The target is an RloB domain-containing protein from Bacteroidales, and the sequence used here may be one domain of it. The site is a mostly helical surface with two neighbouring patches, each mixing hydrophobic, polar and charged side chains.

Target sequence: MGRQIRKSKGKTMKPNFFVFCEGESEVAYISHLRSQYRAPIQIIPRKSDSNISVRYIENCKREYVATQNDKTFLMFDLDVNGMLEHLQSIPDVVLLVSNPCIELWYLLHFEECHAELTQNACIKKLKRHLEHYTKGTLALNEKQQLSEKTSKATARAKVLKTYNNPSTTIYKMIELLESS

Starting design, a 68-residue minibinder with four helices: RLREYGFTPEELAQLERVLRAFWRASPYQRRRYPKPDEAILEALFEEMSRDDETLRELRERAARRRRQ

A model of the two together, with the target as the first chain:
């Protein structure tokens, strides 16, 4: 049997779940999810001077064998400088975005959050639960706590007005991974 | 068994708690392993330490300890 068919009689080829990450924090989190769920996630870290675009996404995907069930995700913080409008202009992607930052998604694992807040305020509140939290990394005990509390985080995220401060759509990746 | 890898008692306790949390959070793992005993926790660790840098570092630290 040919290698190009991936040899799996009675099995489909595993899809590629491409996750384009804005920074190190996003890479750390999606790496954790990939490992925990054994998911077919291809992590695409940000290149230093690149802007996310249809062309950039297509160029990155050229390195992979396409399947019918591939999905593309953009994991970004929403700042107010036109980022949301730019991301929304990209077709055929799922937005995994957090306003003001990914640490809001982490914070929702521990508490509700309804009032507008800055990135610094969000991180300060997070450190009340994860005392040693450092942006860009996730320690083993932090991964454990996020894993234990993901259902509550998802419920809290779903009641927030999408794209507003505060909000996150990262729960959409959780829902995909849990339905598999 | 995980207790043979060279972990300290504190590392082993943490690792087992973490592995159970990861198993509980993953429908895929729960379908494969309905009840994670010590042998299953070892299998999970072997799989995940290939991909998770934190688990890989913990494994390497324990292995260095055993060689001494």
């Amino acid at each position: 049997m040919g290698r190009q068919i991936r040899k799996s009689k009675g099995k489909t080829m595993k899809p590629n779940f491409f996750v384009f990450c804005e920074g190190e924090s996003e890479v750390a989190y999606i790496s954790h999810l990939r490992s925990q769920y054994r998911a077919p996630i291809q992590i695409i870290p940000r290149k230093s001077d690149s802007n996310i675009s249809v062309r950039y996404i297509e160029n990155c995907k050229r390195e992979y064998v396409a399947t019918q069930n591939d999905k593309t995700f953009l994991m970004f913080d929403l700042d107010v400088n036109g980022m949301l409008e730019h991301l929304q202009s990209i077709p055929d992607v799922v937005l995994l975005v957090s306003n003001p930052c990914i640490e809001l998604w982490y914070l929702l694992h521990f508490e509700e959050c309804h009032a507008e807040l800055t990135q610094n305020a969000c991180i300060k509140k997070l450190k009340r639960h994860l005392e040693h939290y450092t942006k860009g990394t996730l320690a083993l005990n932090e991964k454990q706590q996020l894993s234990e509390k993901t259902s509550k985080a998802t419920a809290r995220a779903k009641v927030l007005k999408t794209y507003n401060n505060p909000s996150t759509t990262i729960y959409k990746m959780i829902e995909l991974l849990e339905s598999s | 068994r995980l207790r043979e890898y060279g972990f300290t008692p504190e590392e082993l306790a943490q690792l087992e708690r973490v592995l159970r949390a990861f198993w509980r959070a993953s429908p895929y793992q729960r379908r494969r392993y309905p009840k994670p005993d010590e042998a299953i926790l070892e299998a999970l660790f072997e799989e995940m330490s290939r991909d998770d840098e934190t688990l890989r570092e913990l494994r390497e630290r324990a292995a260095r300890r055993r060689r001494q």

All structures and effects on binding described here come from computation, not from experiment.

One patch of the target runs from His32 to Arg38 and the other from Leu140 to Glu148. In the starting design, the binder's first helix lays Gln14, Val18 and Ala21 along the second patch, while Phe22 reaches both. The binder's second helix meets target Tyr37, Arg38 and the C-terminus, and binder Asp51 and Asp52 pair with target Arg38 and Lys143, respectively. Each trial is compared with the incumbent, the best design up to that point.

Trial 1 puts alanine in place of Val18 and aspartate in place of Thr54, and the modelled interface improves. Ala18 still touches target Leu140 and Gln144, and binder Phe22 now reaches both as well, perhaps because the smaller side chain lets the first helix settle closer. In the fourth helix, Thr54 rests on target Leu140 and hydrogen-bonds to Lys143, whereas Asp54 forms a salt bridge with that lysine. This trial alone cannot divide the credit, and both mutations are carried forward.

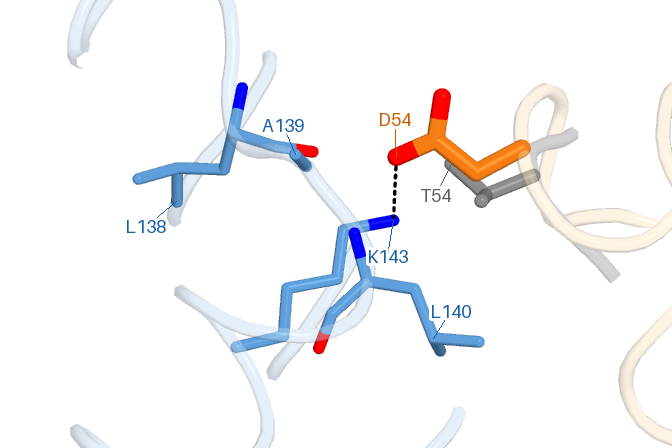
Aspartate in place of Thr54, with the old side chain gray, the new one orange and target residues, including Leu140 and Lys143, blue. Dashes in these pictures mark polar contacts in a single prediction; the text counts only contacts that most of the models share.

With proline in place of Asp52 in trial 2, the modelled interface deteriorates sharply. Asp52 lies in the loop before the binder's fourth helix and forms a salt bridge with target Lys143. The variant cannot be placed reliably on the target, so its contacts are unknown. Proline removes the charge and restricts the backbone, and either could be responsible. The incumbent stays.

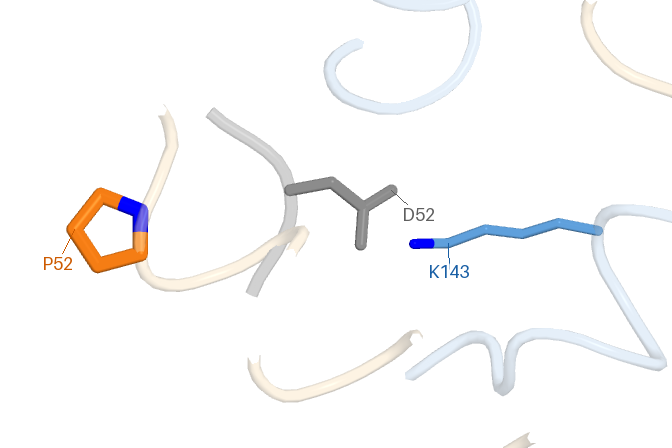
Proline in place of Asp52, laid onto the earlier design's pose beside target Lys143.

Trial 3 combines valine in place of Ala25 with isoleucine in place of Asp54, and the modelled interface deteriorates greatly. Binder Ala25, at the end of the first helix, touches target Ser147 and makes a backbone hydrogen bond to Tyr37. A branched side chain may crowd that close approach, while isoleucine cannot keep the salt bridge from position 54 to target Lys143. No dependable binding geometry emerges, and neither mutation is kept.

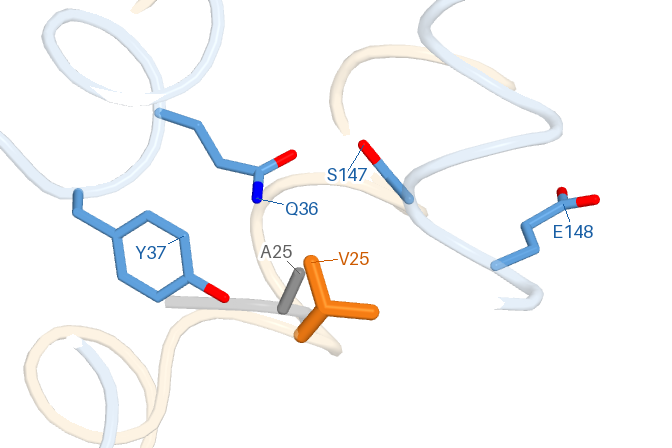
Valine in place of Ala25, overlaid on the earlier pose with target Gln36, Tyr37, Ser147 and Glu148.

Histidine in place of Phe22 and threonine in place of Ala25 make up trial 4, in which the modelled interface deteriorates severely. Binder Phe22 spans the site, touching target His32 and Gln36 on one side and Leu140, Lys143, Gln144 and Ser147 on the other. A smaller, more polar ring probably fills this space less well, and threonine adds a branch where Ala25 approaches target Tyr37. The variant's placement is uncertain, the two effects cannot be separated, and both mutations are dropped.

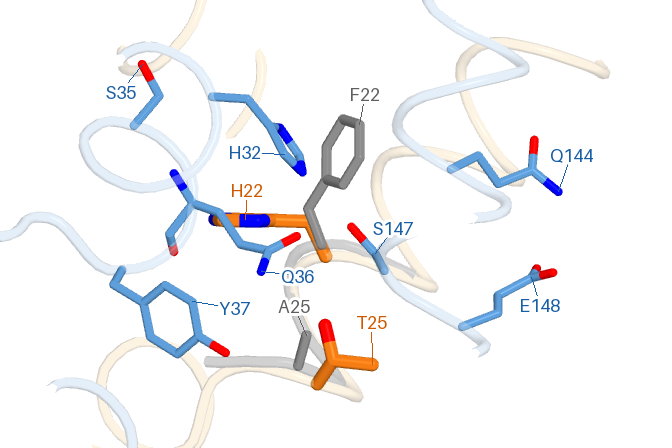
Histidine in place of Phe22 and threonine in place of Ala25, set on the earlier pose among target residues including His32, Gln36, Tyr37 and Ser147.

In trial 5, with methionine in place of Arg1 and aspartate in place of Glu4, the modelled interface improves. Both positions lie in the binder's N-terminal loop and have no steady contact with the target before or after, so contacts do not explain the gain. Both mutations join the incumbent.

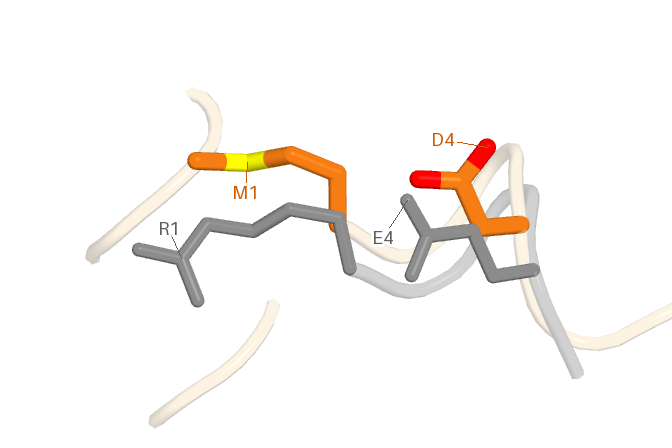
Methionine in place of Arg1 and aspartate in place of Glu4, with no target residue near enough to draw.

Trial 6 tests arginine in place of Gln14, and the modelled interface deteriorates steeply. From the binder's first helix, Gln14 lies against target Asn141 and hydrogen-bonds to Gln144. Arginine is longer and positively charged, and its side chain cannot accept a hydrogen bond as an amide can, so it may suit these neighbours poorly. The model finds no convincing placement for the variant, and Gln14 stays.

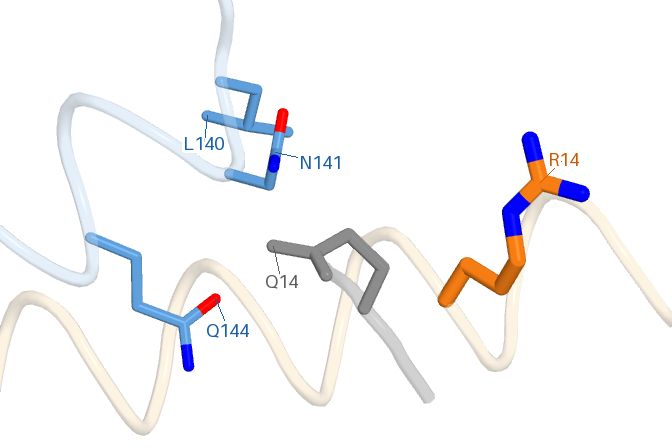
Arginine in place of Gln14, with target Leu140, Asn141 and Gln144.

When trial 7 puts tryptophan in place of Ser26, the modelled interface deteriorates greatly. Ser26 links the binder's first two helices, sitting against target Gln36 and Tyr37 and hydrogen-bonding to the backbone of Gln36. Tryptophan removes the hydroxyl and brings a large ring into what appears to be a tight turn. The variant has no well-defined position on the target and is set aside.

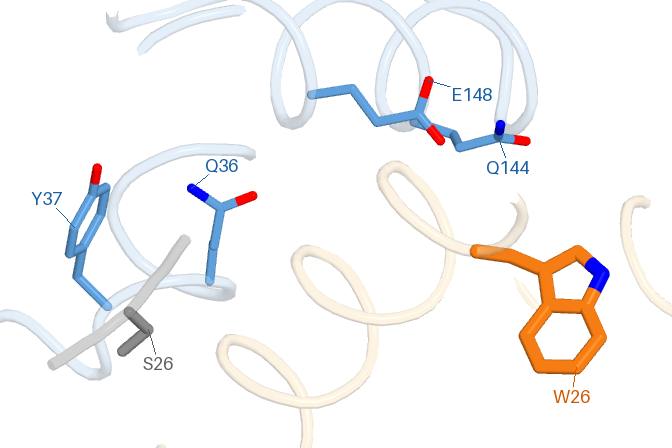
Tryptophan in place of Ser26, superimposed on the earlier pose with target Gln36, Tyr37, Gln144 and Glu148.

Trial 8 has tryptophan in place of Asp54, and the modelled interface deteriorates sharply. The salt bridge from the fourth helix to target Lys143 is no longer possible, and the predicted complex is unreliable. Although target Leu140 offers hydrophobic surface nearby, the lost charge, the added bulk or both seem to outweigh any benefit. The incumbent keeps Asp54.

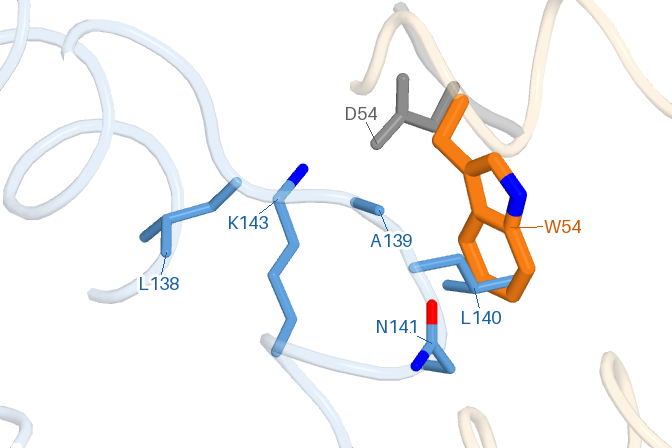
Tryptophan in place of Asp54, laid onto the earlier pose near target residues including Leu140 and Lys143.

Valine in place of Ala18 restores the starting residue in trial 9, and the modelled interface deteriorates by a wide margin. Valine touches target Leu140 and Gln144 just as alanine does, but binder Phe22 loses both of those contacts and Ser26 loses its hydrogen bond to the target backbone. A salt bridge gained between binder Asp51 and target Arg38 does not compensate. The two extra methyl groups probably shift the helix enough to disturb its neighbours, which suggests that alanine contributes to the gain in trial 1. Ala18 is retained.

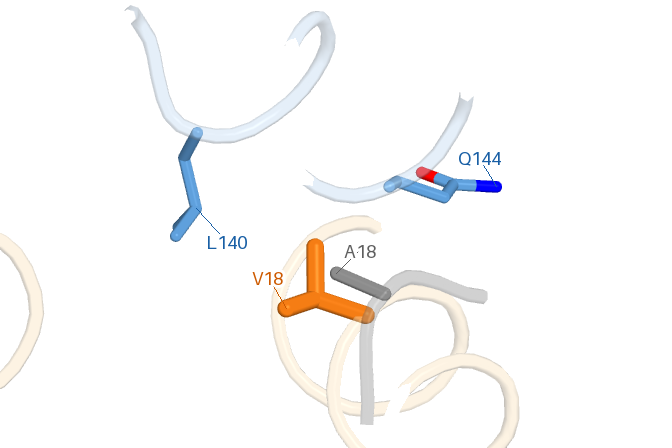
Valine in place of Ala18, beside target Leu140 and Gln144.

In trial 10, with leucine in place of Ser26, the modelled interface deteriorates. Leucine still touches target Tyr37 but gives up both the contact and the hydrogen bond with Gln36. Binder Ala18 also parts from target Gln144, and target Tyr37 loses its hydrogen bond with binder Ala25 and its contact with Pro27. The setback is milder than with tryptophan, consistent with a position that prefers a small polar side chain. Serine remains.

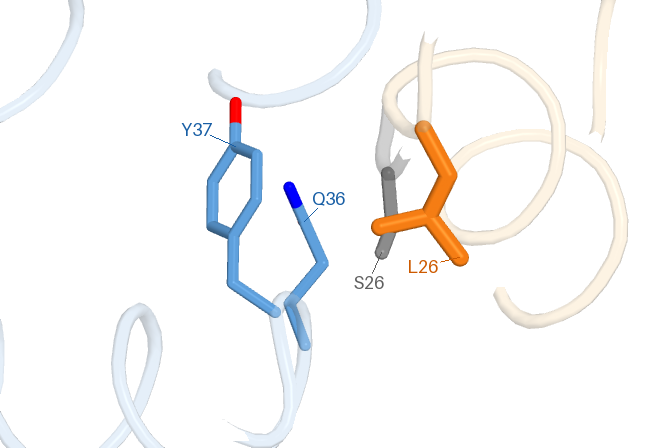
Leucine in place of Ser26, with target Gln36 and Tyr37.

Trial 11 introduces phenylalanine in place of both Ala25 and Ser26, and the modelled interface deteriorates severely. In the incumbent, these two small residues lie against target Gln36 and supply hydrogen bonds to Tyr37 and Gln36, respectively. Two aromatic rings plausibly block so close an approach, though the variant's placement is too uncertain to show it. Neither mutation is adopted.

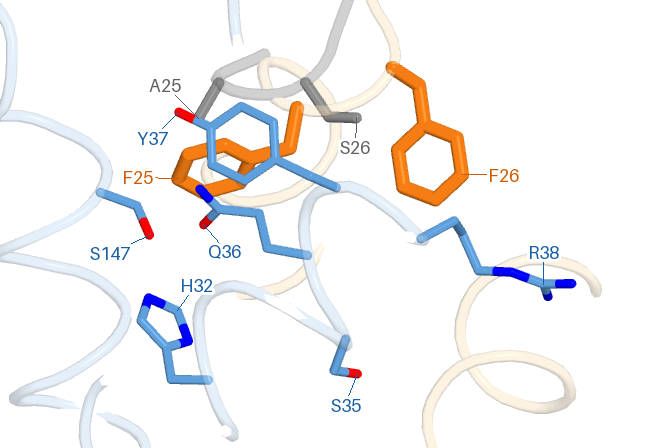
Phenylalanine in place of Ala25 and Ser26, overlaid on the earlier pose with target residues including Gln36, Tyr37 and Ser147.

Glycine in place of Ala21 accompanies lysine in place of Arg31 in trial 12, where the modelled interface deteriorates greatly. Binder Ala21 touches target Glu148, and Arg31, in the second helix, hydrogen-bonds to the backbone of target Ser180. Glycine removes a methyl group and tends to loosen helices, while lysine keeps the charge but has less reach and fewer hydrogen-bond donors. Either might explain the lack of a trustworthy pose, and the incumbent stands.

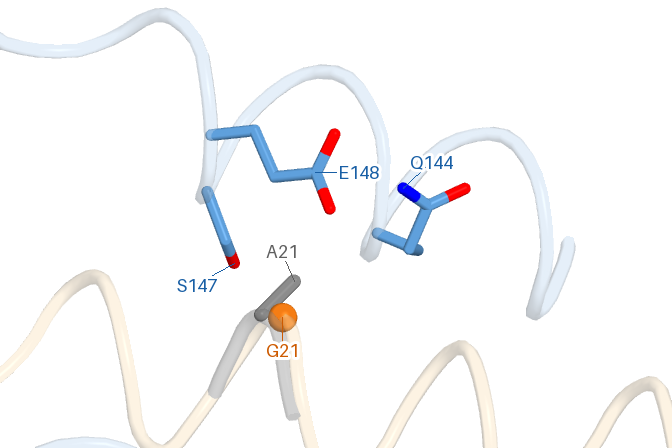
Glycine in place of Ala21, with target Gln144, Ser147 and Glu148.

Trial 13 puts lysine in place of Gln29 and alanine in place of Arg32, both in the second helix, and the modelled interface deteriorates sharply. Gln29 only grazes target Ser35, Gln36 and Arg38, whereas lysine hydrogen-bonds to the backbone of Ser35 and rests on Gln36. Alanine removes a positive charge near target Arg38 and makes no lasting contact, and binder Tyr28 gains a hydrogen bond to that arginine. Against these apparent gains, binder Ala25 loses its hydrogen bond to target Tyr37. The contacts hardly explain so large a setback, and both mutations are discarded.

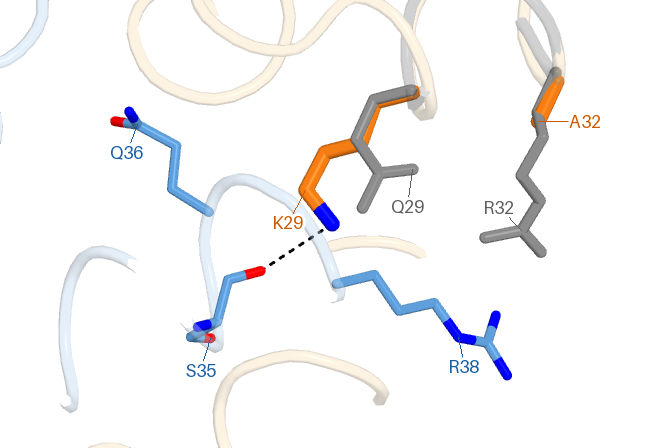
Lysine in place of Gln29 and alanine in place of Arg32, with target Ser35, Gln36 and Arg38.

With leucine in place of Gln29 in trial 14, the modelled interface improves. A glancing contact gives way to packing against target Arg38, whose long side chain can plausibly support a nonpolar neighbour while pairing its charge elsewhere. Binder Asp51 gains a salt bridge to that arginine, while binder Arg32 no longer holds a like charge near it and Glu47 stops packing against it. Binder Asp52 gains a hydrogen bond to target Ser35 and Gln14 reaches target Leu140, although Phe22 loses target Gln144. Leu29 is carried forward.

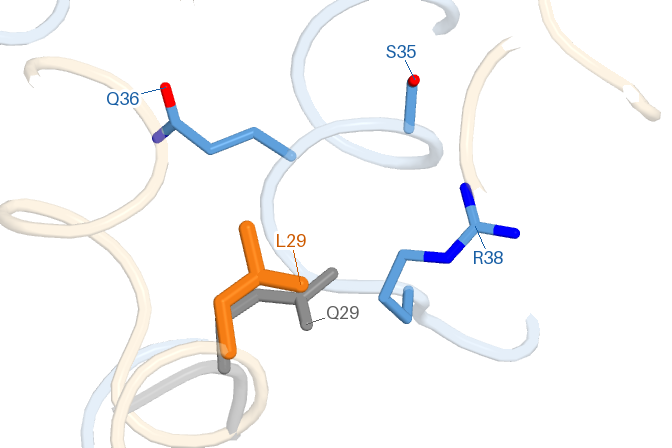
Leucine in place of Gln29, beside target Ser35, Gln36 and Arg38.

Trial 15 places methionine in place of Leu44, and the modelled interface improves. Neither side chain at this third-helix position touches the target consistently. Binder Met48, one turn along, gains contact with target Arg38, while Ala25 loses contact with target Gln36. The effect may be indirect, through packing within the binder, but the contacts do not establish this. Met44 is kept.

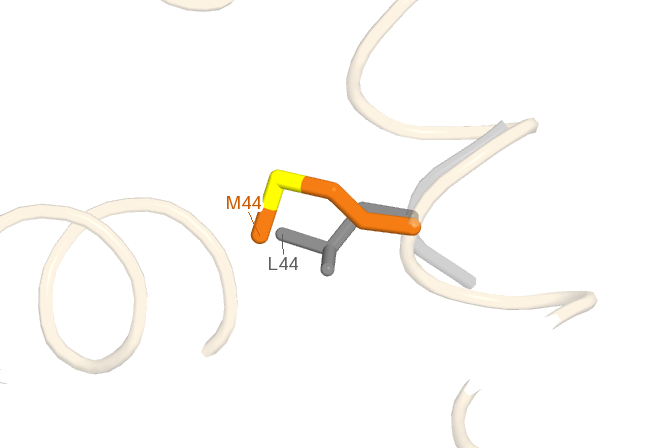
Methionine in place of Leu44, with no target residue close enough to show.

The best design overall is the incumbent after trial 15, carrying Met1, Asp4, Ala18, Leu29, Met44 and Asp54. Its modelled interface is far better than that of the starting design and is predicted with confidence.

Final design: MLRDYGFTPEELAQLERALRAFWRASPYLRRRYPKPDEAILEAMFEEMSRDDEDLRELRERAARRRRQ

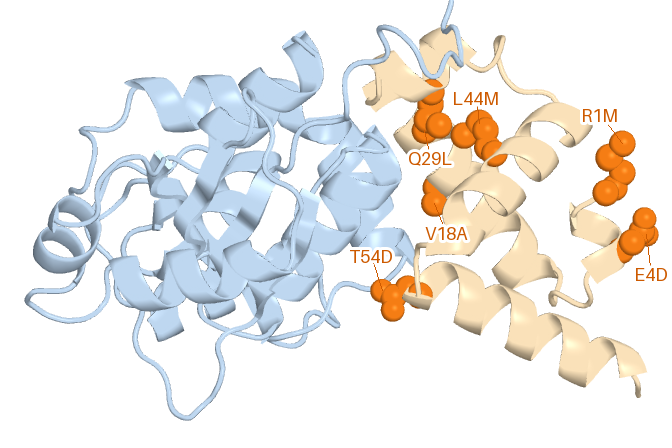
The whole final complex, with the target pale blue, the binder pale orange and side chains that differ from the start as orange spheres.

The predictions favor a binder whose first helix lies close to the target, with phenylalanine at 22 spanning both patches, a small alanine at 18 against target Leu140, and glutamine at 14 hydrogen-bonding to target Gln144. At the following turn they favor serine at 26, which can reach the backbone of target Gln36. Around target Arg38, the preferred arrangement combines packing from binder Tyr28, Leu29 and Met48 with negative charges from Glu47 and Asp51, while Asp54 pairs with target Lys143. Methionine at 44 and the pair of Met1 and Asp4 are also favored, without steady target contacts.

The same predictions argue against valine at binder position 18, arginine at 14, bulky hydrophobic residues at 26 or 54, and proline at 52, where aspartate ends up hydrogen-bonding to target Ser35. Keeping Ala21, Phe22, Ala25 and Arg31 is the cautious choice, though each is changed only alongside another mutation. Above all, they favor keeping binder positions 18 and 26 small, since added bulk there costs contacts elsewhere along the interface.